Redesigning an antibody Fv against an Occultella helix-turn-helix domain protein

Target: MGVQMSTYLTIRQTAEALSCSTDTIRRMIARGDLKGRRFGRLIRIEASDLARAGKPVSPLTREANYGARA

Starting Fv, with heavy chain (HC) and light chain (LC) each numbered sequentially: VH: EVKLVESGGGLVQPGGSLRLACATSGFSFDLYWMSWVRQPPGKALEWLGFIRGLSAGGTTEYSASVKGRFTISRDNSQSSLYLQMNTLRAEDSATYYCARDDGYTGVGFDYWGQGTLVTVSA VL: DIVMTQSPSSLAVSAGEKVTMNCKSSQSLLIEPLGEILLAWYQQKPGQSPKLLIYWASTRYSGVPDRFTGSGSGTDFALTISSVQAEDLAVYYCKQILSLDTFGGGTKLEIK

Folding the sequences together gives this model.
Amino acid sequence: MGVQMSTYLTIRQTAEALSCSTDTIRRMIARGDLKGRRFGRLIRIEASDLARAGKPVSPLTREANYGARA
Amino acid sequence: EVKLVESGGGLVQPGGSLRLACATSGFSFDLYWMSWVRQPPGKALEWLGFIRGLSAGGTTEYSASVKGRFTISRDNSQSSLYLQMNTLRAEDSATYYCARDDGYTGVGFDYWGQGTLVTVSA
Amino acid sequence: DIVMTQSPSSLAVSAGEKVTMNCKSSQSLLIEPLGEILLAWYQQKPGQSPKLLIYWASTRYSGVPDRFTGSGSGTDFALTISSVQAEDLAVYYCKQILSLDTFGGGTKLEIK
């Protein structure tokens, strides 16, 4: 039987899950790259939002058409 | 190593002004909330206010006892925190501490400076 | 403002004894969706700055000996030292952070 992740993670737990520093998580929240949920002064990360933290790199659709424009 | 060092304390007359500084090193200062706390000799700790970190807009909050007289500011490029104290009164005499406050985690004040003494002479 | 009341204001015990000191808040410090209690304990030894001991009511801060135990819920909290040592001579403060920060009045612990 596996242990279920809680619905809300601390910054430390999020850093562990994403294999980065807590400062990285704080900066991601500040930039808007990771959605934080507020509980008074606290910020927590909803576990479902971790999957969305890895947004795709911007597509290089322009590169796919580079020969047409040259 | 996280380090906080207060300065600017001293003797001041009632009605006067004083500016305290807290020089920090060893952490990403802009990401953290910072608090000021004071302690009159032989008395309890009193929280005065905080300034939020970068991700929360750097805004301030104050205790009712100092609101309107004290102003907290920060200079993230110099990793420094400030307390401007105006209209000082005898009851403002205390040791003043700065503290790192991780406002998002709810852990509290994990690092404190050594304190700087302010004496408001009657 | 949330009022924090500590008791007793002072006590003295012999080394090796168990002590419990209390902290009461004027309203619940529980954040229901998180199940977290926004209460911390600080230790201030003579002539020193405070140090964080306990956060979230019962979580020991890094490096804090396990003889220190935080407990309680709702509005009633306690700090227990299971076997007091001479180095535990200090004033102990609770603090809430649910709504701005408020310290209790402190409990002074002396070693006979």
């Amino acid at each position: 039987m596996g242990v279920q992740m809680s619905t809300y993670l601390t910054i430390r737990q999020t850093a562990e899950a994403l294999s980065c520093s807590t400062d990285t998580i704080r900066r991601m929240i500040a930039r808007g790259d990771l959605k934080g949920r507020r509980f008074g002064r606290l910020i927590r990360i909803e576990a479902s939002d971790l999957a969305r933290a890895g947004k795709p790199v911007s597509p290089l659709t322009r590169e796919a058409n580079y020969g047409a424009r040259a | 190593e996280v380090k906080l060092v207060e300065s600017g304390g001293g003797l001041v007359q009632p009605g006067g002004s004083l500016r305290l500084a807290c020089a920090t090193s060893g952490f990403s200062f802009d990401l953290y909330w910072m608090s000021w706390v004071r302690q009159p000799p032989g008395k309890a700790l009193e929280w005065l206010g905080f300034i939020r970190g970068l991700s929360a807009g750097g805004t301030t909050e104050y205790s009712a006892s100092v609101k309107g007289r004290f102003t907290i500011s920060r200079d993230n490029s110099q990793s420094s925190l400030y307390l401007q104290m105006n209209t000082l009164r005898a009851e403002d005499s205390a040791t003043y501490y700065c503290a790192r406050d991780d406002g998002y985690t709810g852990v509290g004040f994990d690092y404190w400076g050594q304190g700087t003494l302010v004496t408001v002479s009657a | 403002d949330i009022v924090m009341t500590q008791s007793p204001s002072s006590l003295a015990v012999s080394a090796g004894e168990k002590v419990t000191m209390n902290c009461k808040s004027s309203q619940s410090l529980l954040i229901e969706p998180l199940g977290e209690i926004l209460l911390a304990w600080y230790q201030q030894k003579p002539g020193q700055s405070p140090k964080l001991l306990i956060y979230w009511a019962s979580t020991r801060y890094s490096g804090v000996p396990d003889r220190f135990t935080g407990s309680g819920s709702g509005t009633d909290f306690a700090l227990t030292i299971s076997s007091v040592q001479a180095e535990d001579l200090a004033v102990y403060y609770c603090k809430q952070i649910l709504s701005l920060d408020t310290f209790g009045g402190g409990t002074k612990l002396e070693i006979k």

Nothing here is measured in a lab: structures and outcomes alike are computed predictions.

1. Is HC Asp102Gln + LC Ile97Gly likely to gain or lose affinity? Result: Likely to lose it. In CDR-H3, the salt bridge from Asp102 to target Arg26 becomes a hydrogen bond, and losing the charge may be the cost. In CDR-L3, Gly97 keeps the backbone hydrogen bond to target Arg41.

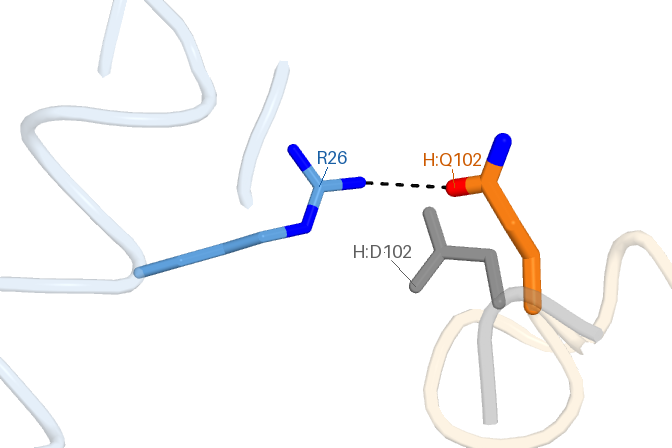
HC Asp102Gln (old side chain gray, new orange) beside target Arg26 (blue). Dashes in these pictures mark polar contacts in a single prediction; the text counts only contacts that most of the models share.

2. Does HC Trp33Tyr + HC Gly103Glu compromise binding? Result: No, predicted binding is intact. The smaller ring in CDR-H1 gives up its packing on target Arg41, while Glu103 packs against that arginine and forms a salt bridge. The two changes may cancel.

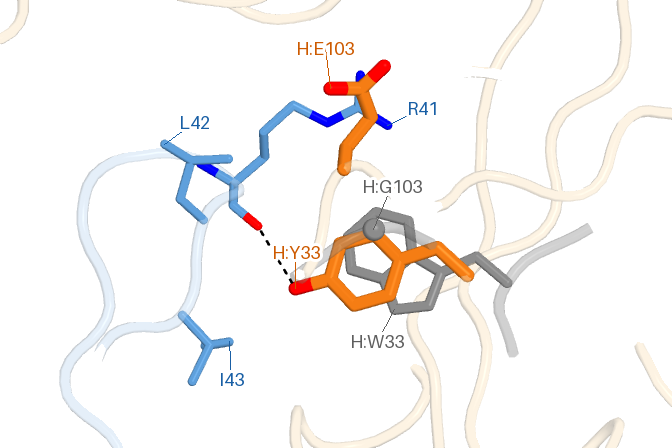
HC Trp33Tyr + HC Gly103Glu near target Arg41, Leu42 and Ile43.

3. True or false: HC Ser55Asp + LC Leu34Pro would outperform the running best. Result: False, they are predicted to roughly tie. In CDR-H2, position 55 trades packing on target Ala30 for a salt bridge to target Arg38. In CDR-L1, proline keeps target Phe39 and Arg44, exchanging Tyr8 for Leu42. Hydrogen bonds lost elsewhere may offset the new bridge.

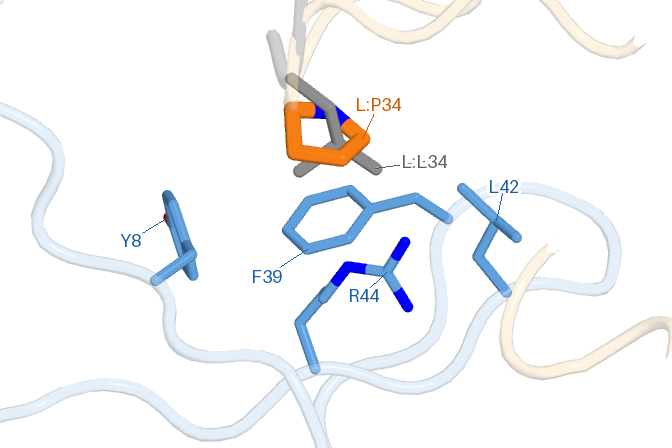
LC Leu34Pro with target Tyr8, Phe39, Leu42 and Arg44.

4. Should HC Leu31Thr + HC Ser55Lys be avoided? Result: Yes, predicted binding drops. Leu31 in CDR-H1 lies across the target's helical Asp23, Arg26 and Arg27; shorter threonine packs only on Arg26. Lys55 loses target Ala30 and finds no stable partner, perhaps because this surface is rich in arginine.

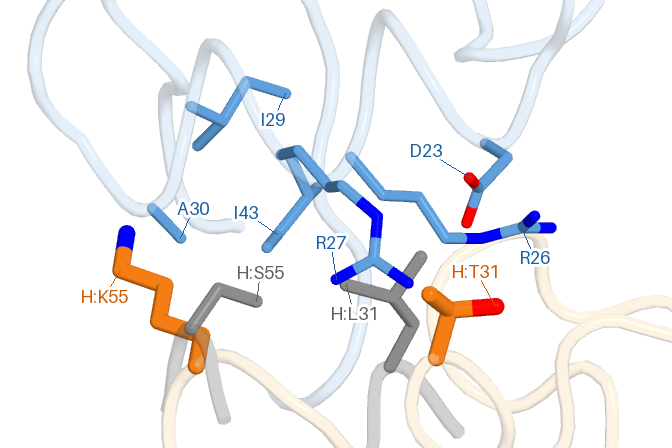
HC Leu31Thr + HC Ser55Lys near target Asp23, Arg26, Arg27 and Ala30.

5. How does LC Leu38Val + LC Asp101Arg affect affinity? Result: Predicted affinity decreases sharply. No reliable pose emerges, so the new contacts are unknown. Leu38 in CDR-L1 normally packs on target Leu42, and Asp101 in CDR-L3 pairs with target Arg41. Shortening the first or reversing the second's charge could each be responsible.

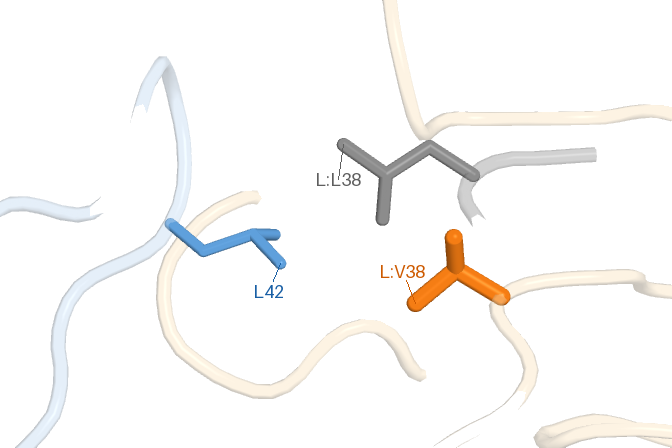
LC Leu38Val beside target Leu42.

6. Is binding increased, decreased or unchanged by LC Leu34Phe + LC Leu38Val? Result: Greatly decreased in the prediction, again without a dependable pose. Both leucines normally pack on the target, against Tyr8, Phe39, Leu42 and Arg44. Val38 is shared with round 5, making it a suspect, though the bulkier Phe34 may also fit poorly.

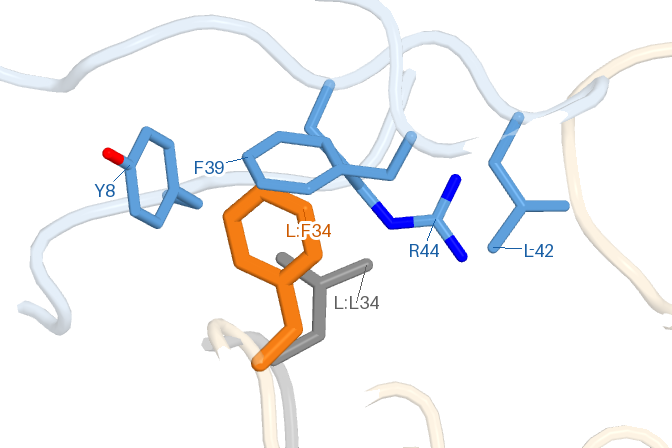
LC Leu34Phe, laid onto the earlier design's pose, with target Tyr8, Phe39, Leu42 and Arg44.

7. Is HC Ser28Thr + HC Thr105Glu likely to gain or lose affinity? Result: Likely to gain it, and both replacements enter the running best. Thr28 in CDR-H1 preserves the hydrogen bond to target Asp23. Glu105 in CDR-H3 keeps the backbone hydrogen bond to target Arg44 and adds a salt bridge to it. It also packs on target Thr10 and Ile11 and hydrogen-bonds to the backbone of Ile11 and Arg12. The longer, acidic side chain is the likelier contributor, though it is not tested alone.

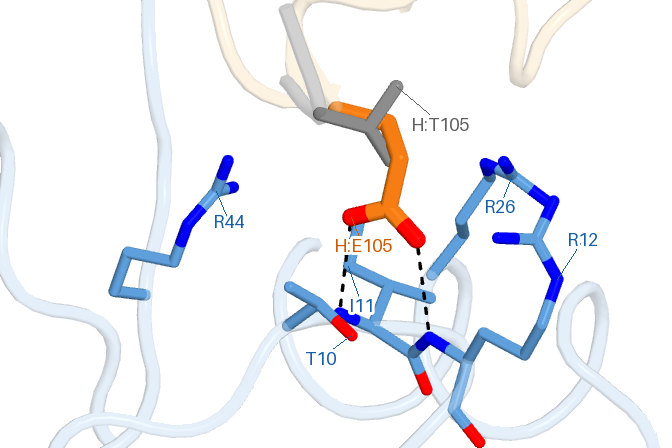
HC Thr105Glu with target Thr10, Ile11, Arg12 and Arg44.

8. Does HC Thr28Tyr + HC Ala56Glu compromise binding? Result: No, modelled binding holds. Tyr28 packs on target Asp23 instead of hydrogen-bonding to it. Glu56 in CDR-H2 turns a glancing contact with target Arg38 into a salt bridge. As in round 3, bridging to Arg38 comes with losses elsewhere and no net gain.

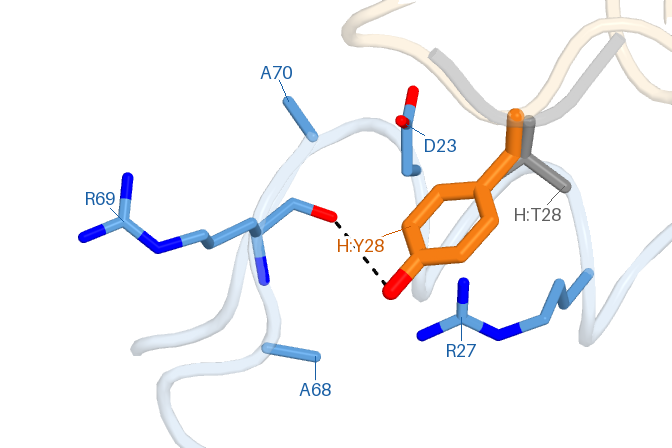
HC Thr28Tyr near target Asp23 and Arg27.

9. True or false: HC Leu31Gly + HC Ala56Glu would outperform the running best. Result: False, it is predicted to underperform badly. Glu56 again pairs with target Arg38, but glycine abandons the leucine's packing on target Asp23, Arg26 and Arg27, only grazing Arg26. Since Glu56 is tolerated in round 8, the missing leucine is the probable cause.

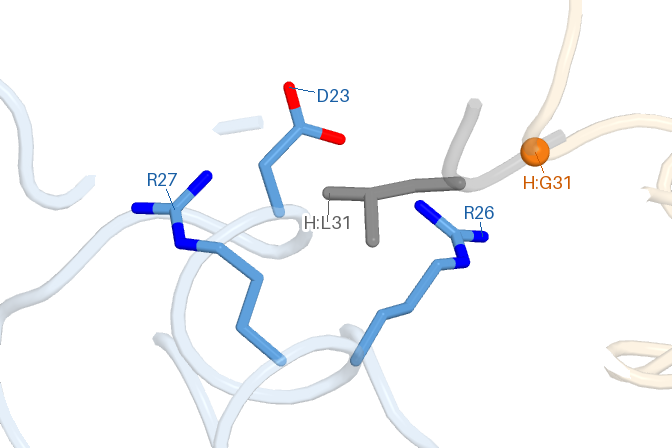
HC Leu31Gly with target Asp23, Arg26 and Arg27.

10. Should HC Gly106Tyr + LC Ile97Val be avoided? Result: Yes, predicted binding drops steeply. Gly106 in CDR-H3 just brushes target Leu42, and tyrosine makes no lasting contact. LC Val97 and LC Leu100 lose their backbone hydrogen bonds to target Arg41, and HC Glu105 loses its bridge to target Arg44. The large ring may disturb the surrounding loops.

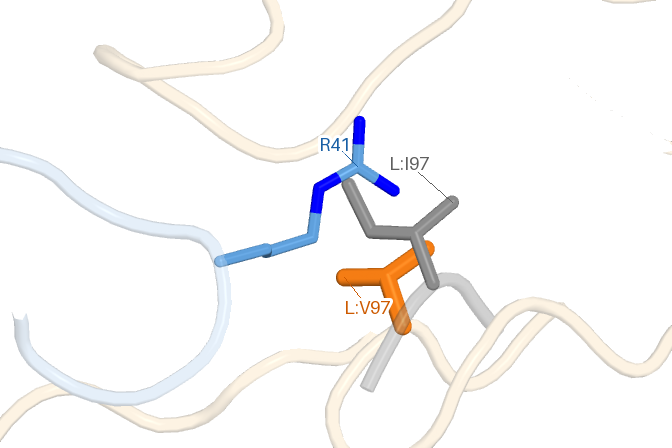
LC Ile97Val beside target Arg41.

11. How does LC Tyr55Ile + LC Ile97Met affect affinity? Result: There is no discernible predicted effect. Framework position 55 loses only a marginal contact with target Arg12. Met97 retains the hydrogen bond to target Arg41, which uses the backbone and so needs no particular side chain.

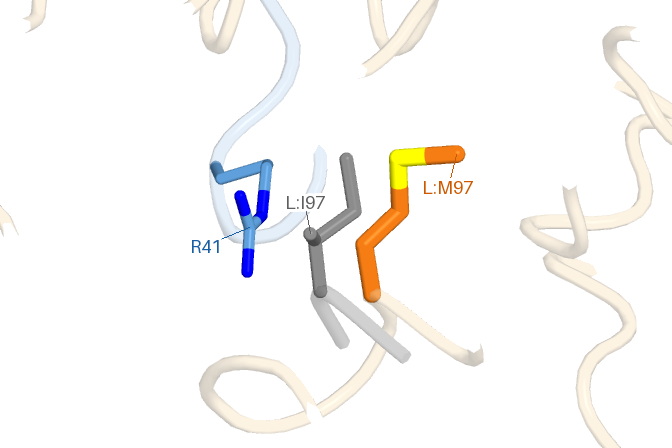
LC Ile97Met beside target Arg41.

12. Is binding increased, decreased or unchanged by HC Leu31Gln + HC Asp102Ala? Result: Predicted binding is greatly decreased. Gln31 packs on target Asp23 and Arg26 but misses Arg27. Ala102 cannot form the salt bridge to target Arg26, and HC Tyr32 also loses its hold on that arginine. Stripping Arg26 of partners plausibly explains much of the drop.

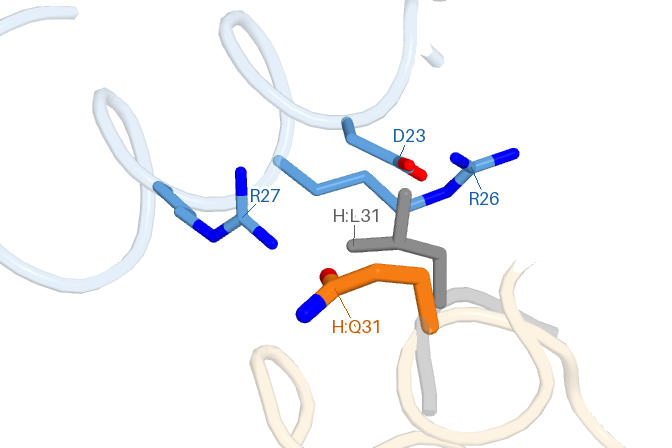
HC Leu31Gln with target Asp23, Arg26 and Arg27, the old binder laid onto the new pose.

13. Is LC Glu36Tyr + LC Leu100Ser likely to gain or lose affinity? Result: Likely to lose it. In CDR-L1, a salt bridge to target Arg44 gives way to packing on target Leu42 and Arg44, and LC Leu34 loses its packing on Arg44. Ser100 in CDR-L3 keeps the backbone hydrogen bond to target Arg41, so the missing acid seems the likelier cause.

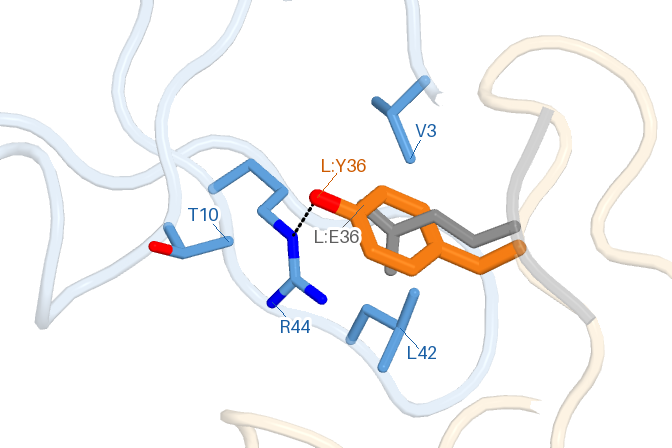
LC Glu36Tyr near target Thr10, Leu42 and Arg44.

14. Does HC Gly103Ala + LC Ile97His compromise binding? Result: No, it strengthens predicted binding, and both replacements join the running best. Ala103, like glycine, only skims target Arg41 and Leu42, and His97 keeps the backbone hydrogen bond to Arg41. These contacts do not explain the gain. It may be indirect: HC Tyr32 now packs on target Asp23, and LC Tyr55 hydrogen-bonds to target Arg12.

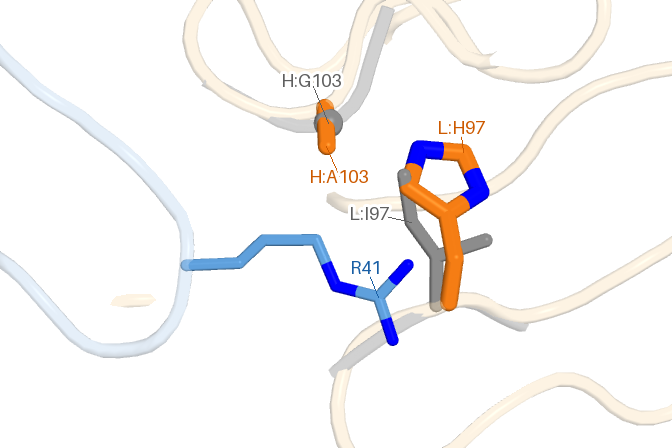
HC Gly103Ala + LC Ile97His around target Arg41.

15. True or false: HC Gly106Ala + LC Ser99Asp would outperform the running best. Result: False, it is predicted to fall far behind. Ala106 gains packing on target Leu42, but Asp99 in CDR-L3 loses a faint contact with target Arg41, and LC Tyr55 loses its bond to target Arg12. Such small changes hardly explain the drop. Together with round 10, it hints that CDR-H3 needs glycine's flexibility at 106.

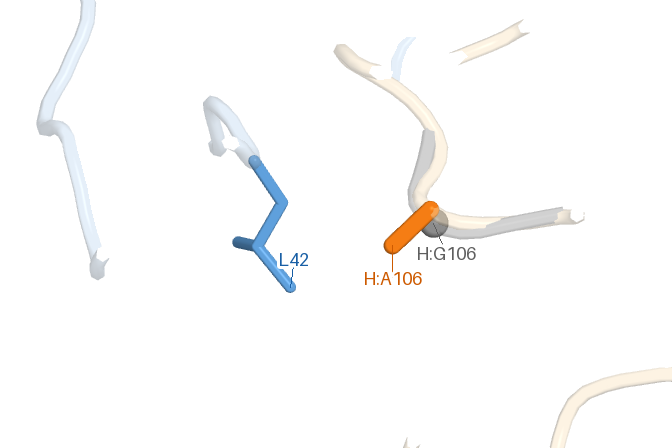
HC Gly106Ala beside target Leu42, the old binder laid onto the new pose.

16. Should HC Asp102Ser + LC Asp101Leu be avoided? Result: Yes, predicted binding plunges, and no trustworthy pose is found. The replacements remove the acids that pair with target Arg26 and Arg41, respectively. Every variant lacking either aspartate fares worse, although each carries a second replacement.

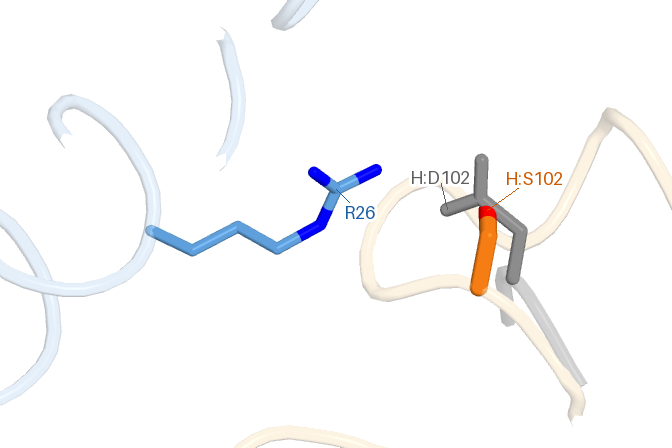
HC Asp102Ser, laid onto the earlier design's pose, beside target Arg26.

The best design overall comes from round 14 and carries HC Ser28Thr + HC Gly103Ala + HC Thr105Glu + LC Ile97His. It is predicted to bind far better than the start, with moderate confidence in the modelled interface.

Final sequence: VH: EVKLVESGGGLVQPGGSLRLACATSGFTFDLYWMSWVRQPPGKALEWLGFIRGLSAGGTTEYSASVKGRFTISRDNSQSSLYLQMNTLRAEDSATYYCARDDAYEGVGFDYWGQGTLVTVSA VL: DIVMTQSPSSLAVSAGEKVTMNCKSSQSLLIEPLGEILLAWYQQKPGQSPKLLIYWASTRYSGVPDRFTGSGSGTDFALTISSVQAEDLAVYYCKQHLSLDTFGGGTKLEIK

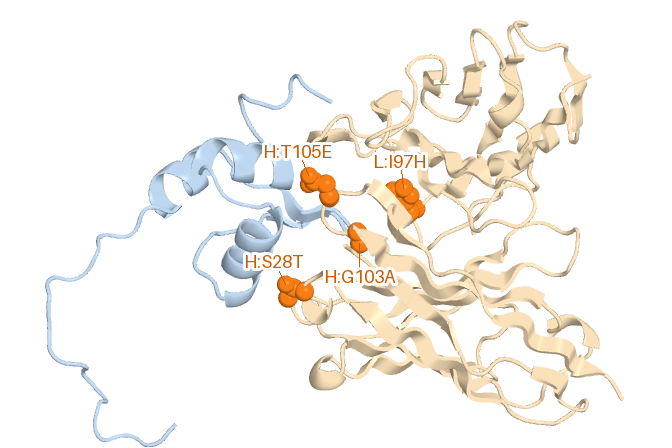
The final complex, with the target pale blue, the binder pale orange and side chains that differ from the start as orange spheres.

Against this target, the predictions favor acids facing particular arginines: HC Asp102 for target Arg26, LC Asp101 and HC Asp101 for target Arg41, and HC Glu105 and LC Glu36 for target Arg44. HC Glu105 also reaches the target backbone at Ile11 and Arg12. Adding an acid opposite target Arg38 brings no net gain in the pairs tried.

They also favor leucine-sized nonpolar side chains at HC 31, across the target's helix, and LC 38, against target Leu42. HC Tyr104, never replaced, packs on target Ile43 and pairs with its backbone. LC 97 binds through its backbone and accepts isoleucine, methionine or histidine. On this paired evidence, the changes to avoid are removing the bridging acids, replacing HC Leu31, shortening LC Leu38 and adding a side chain at HC Gly106.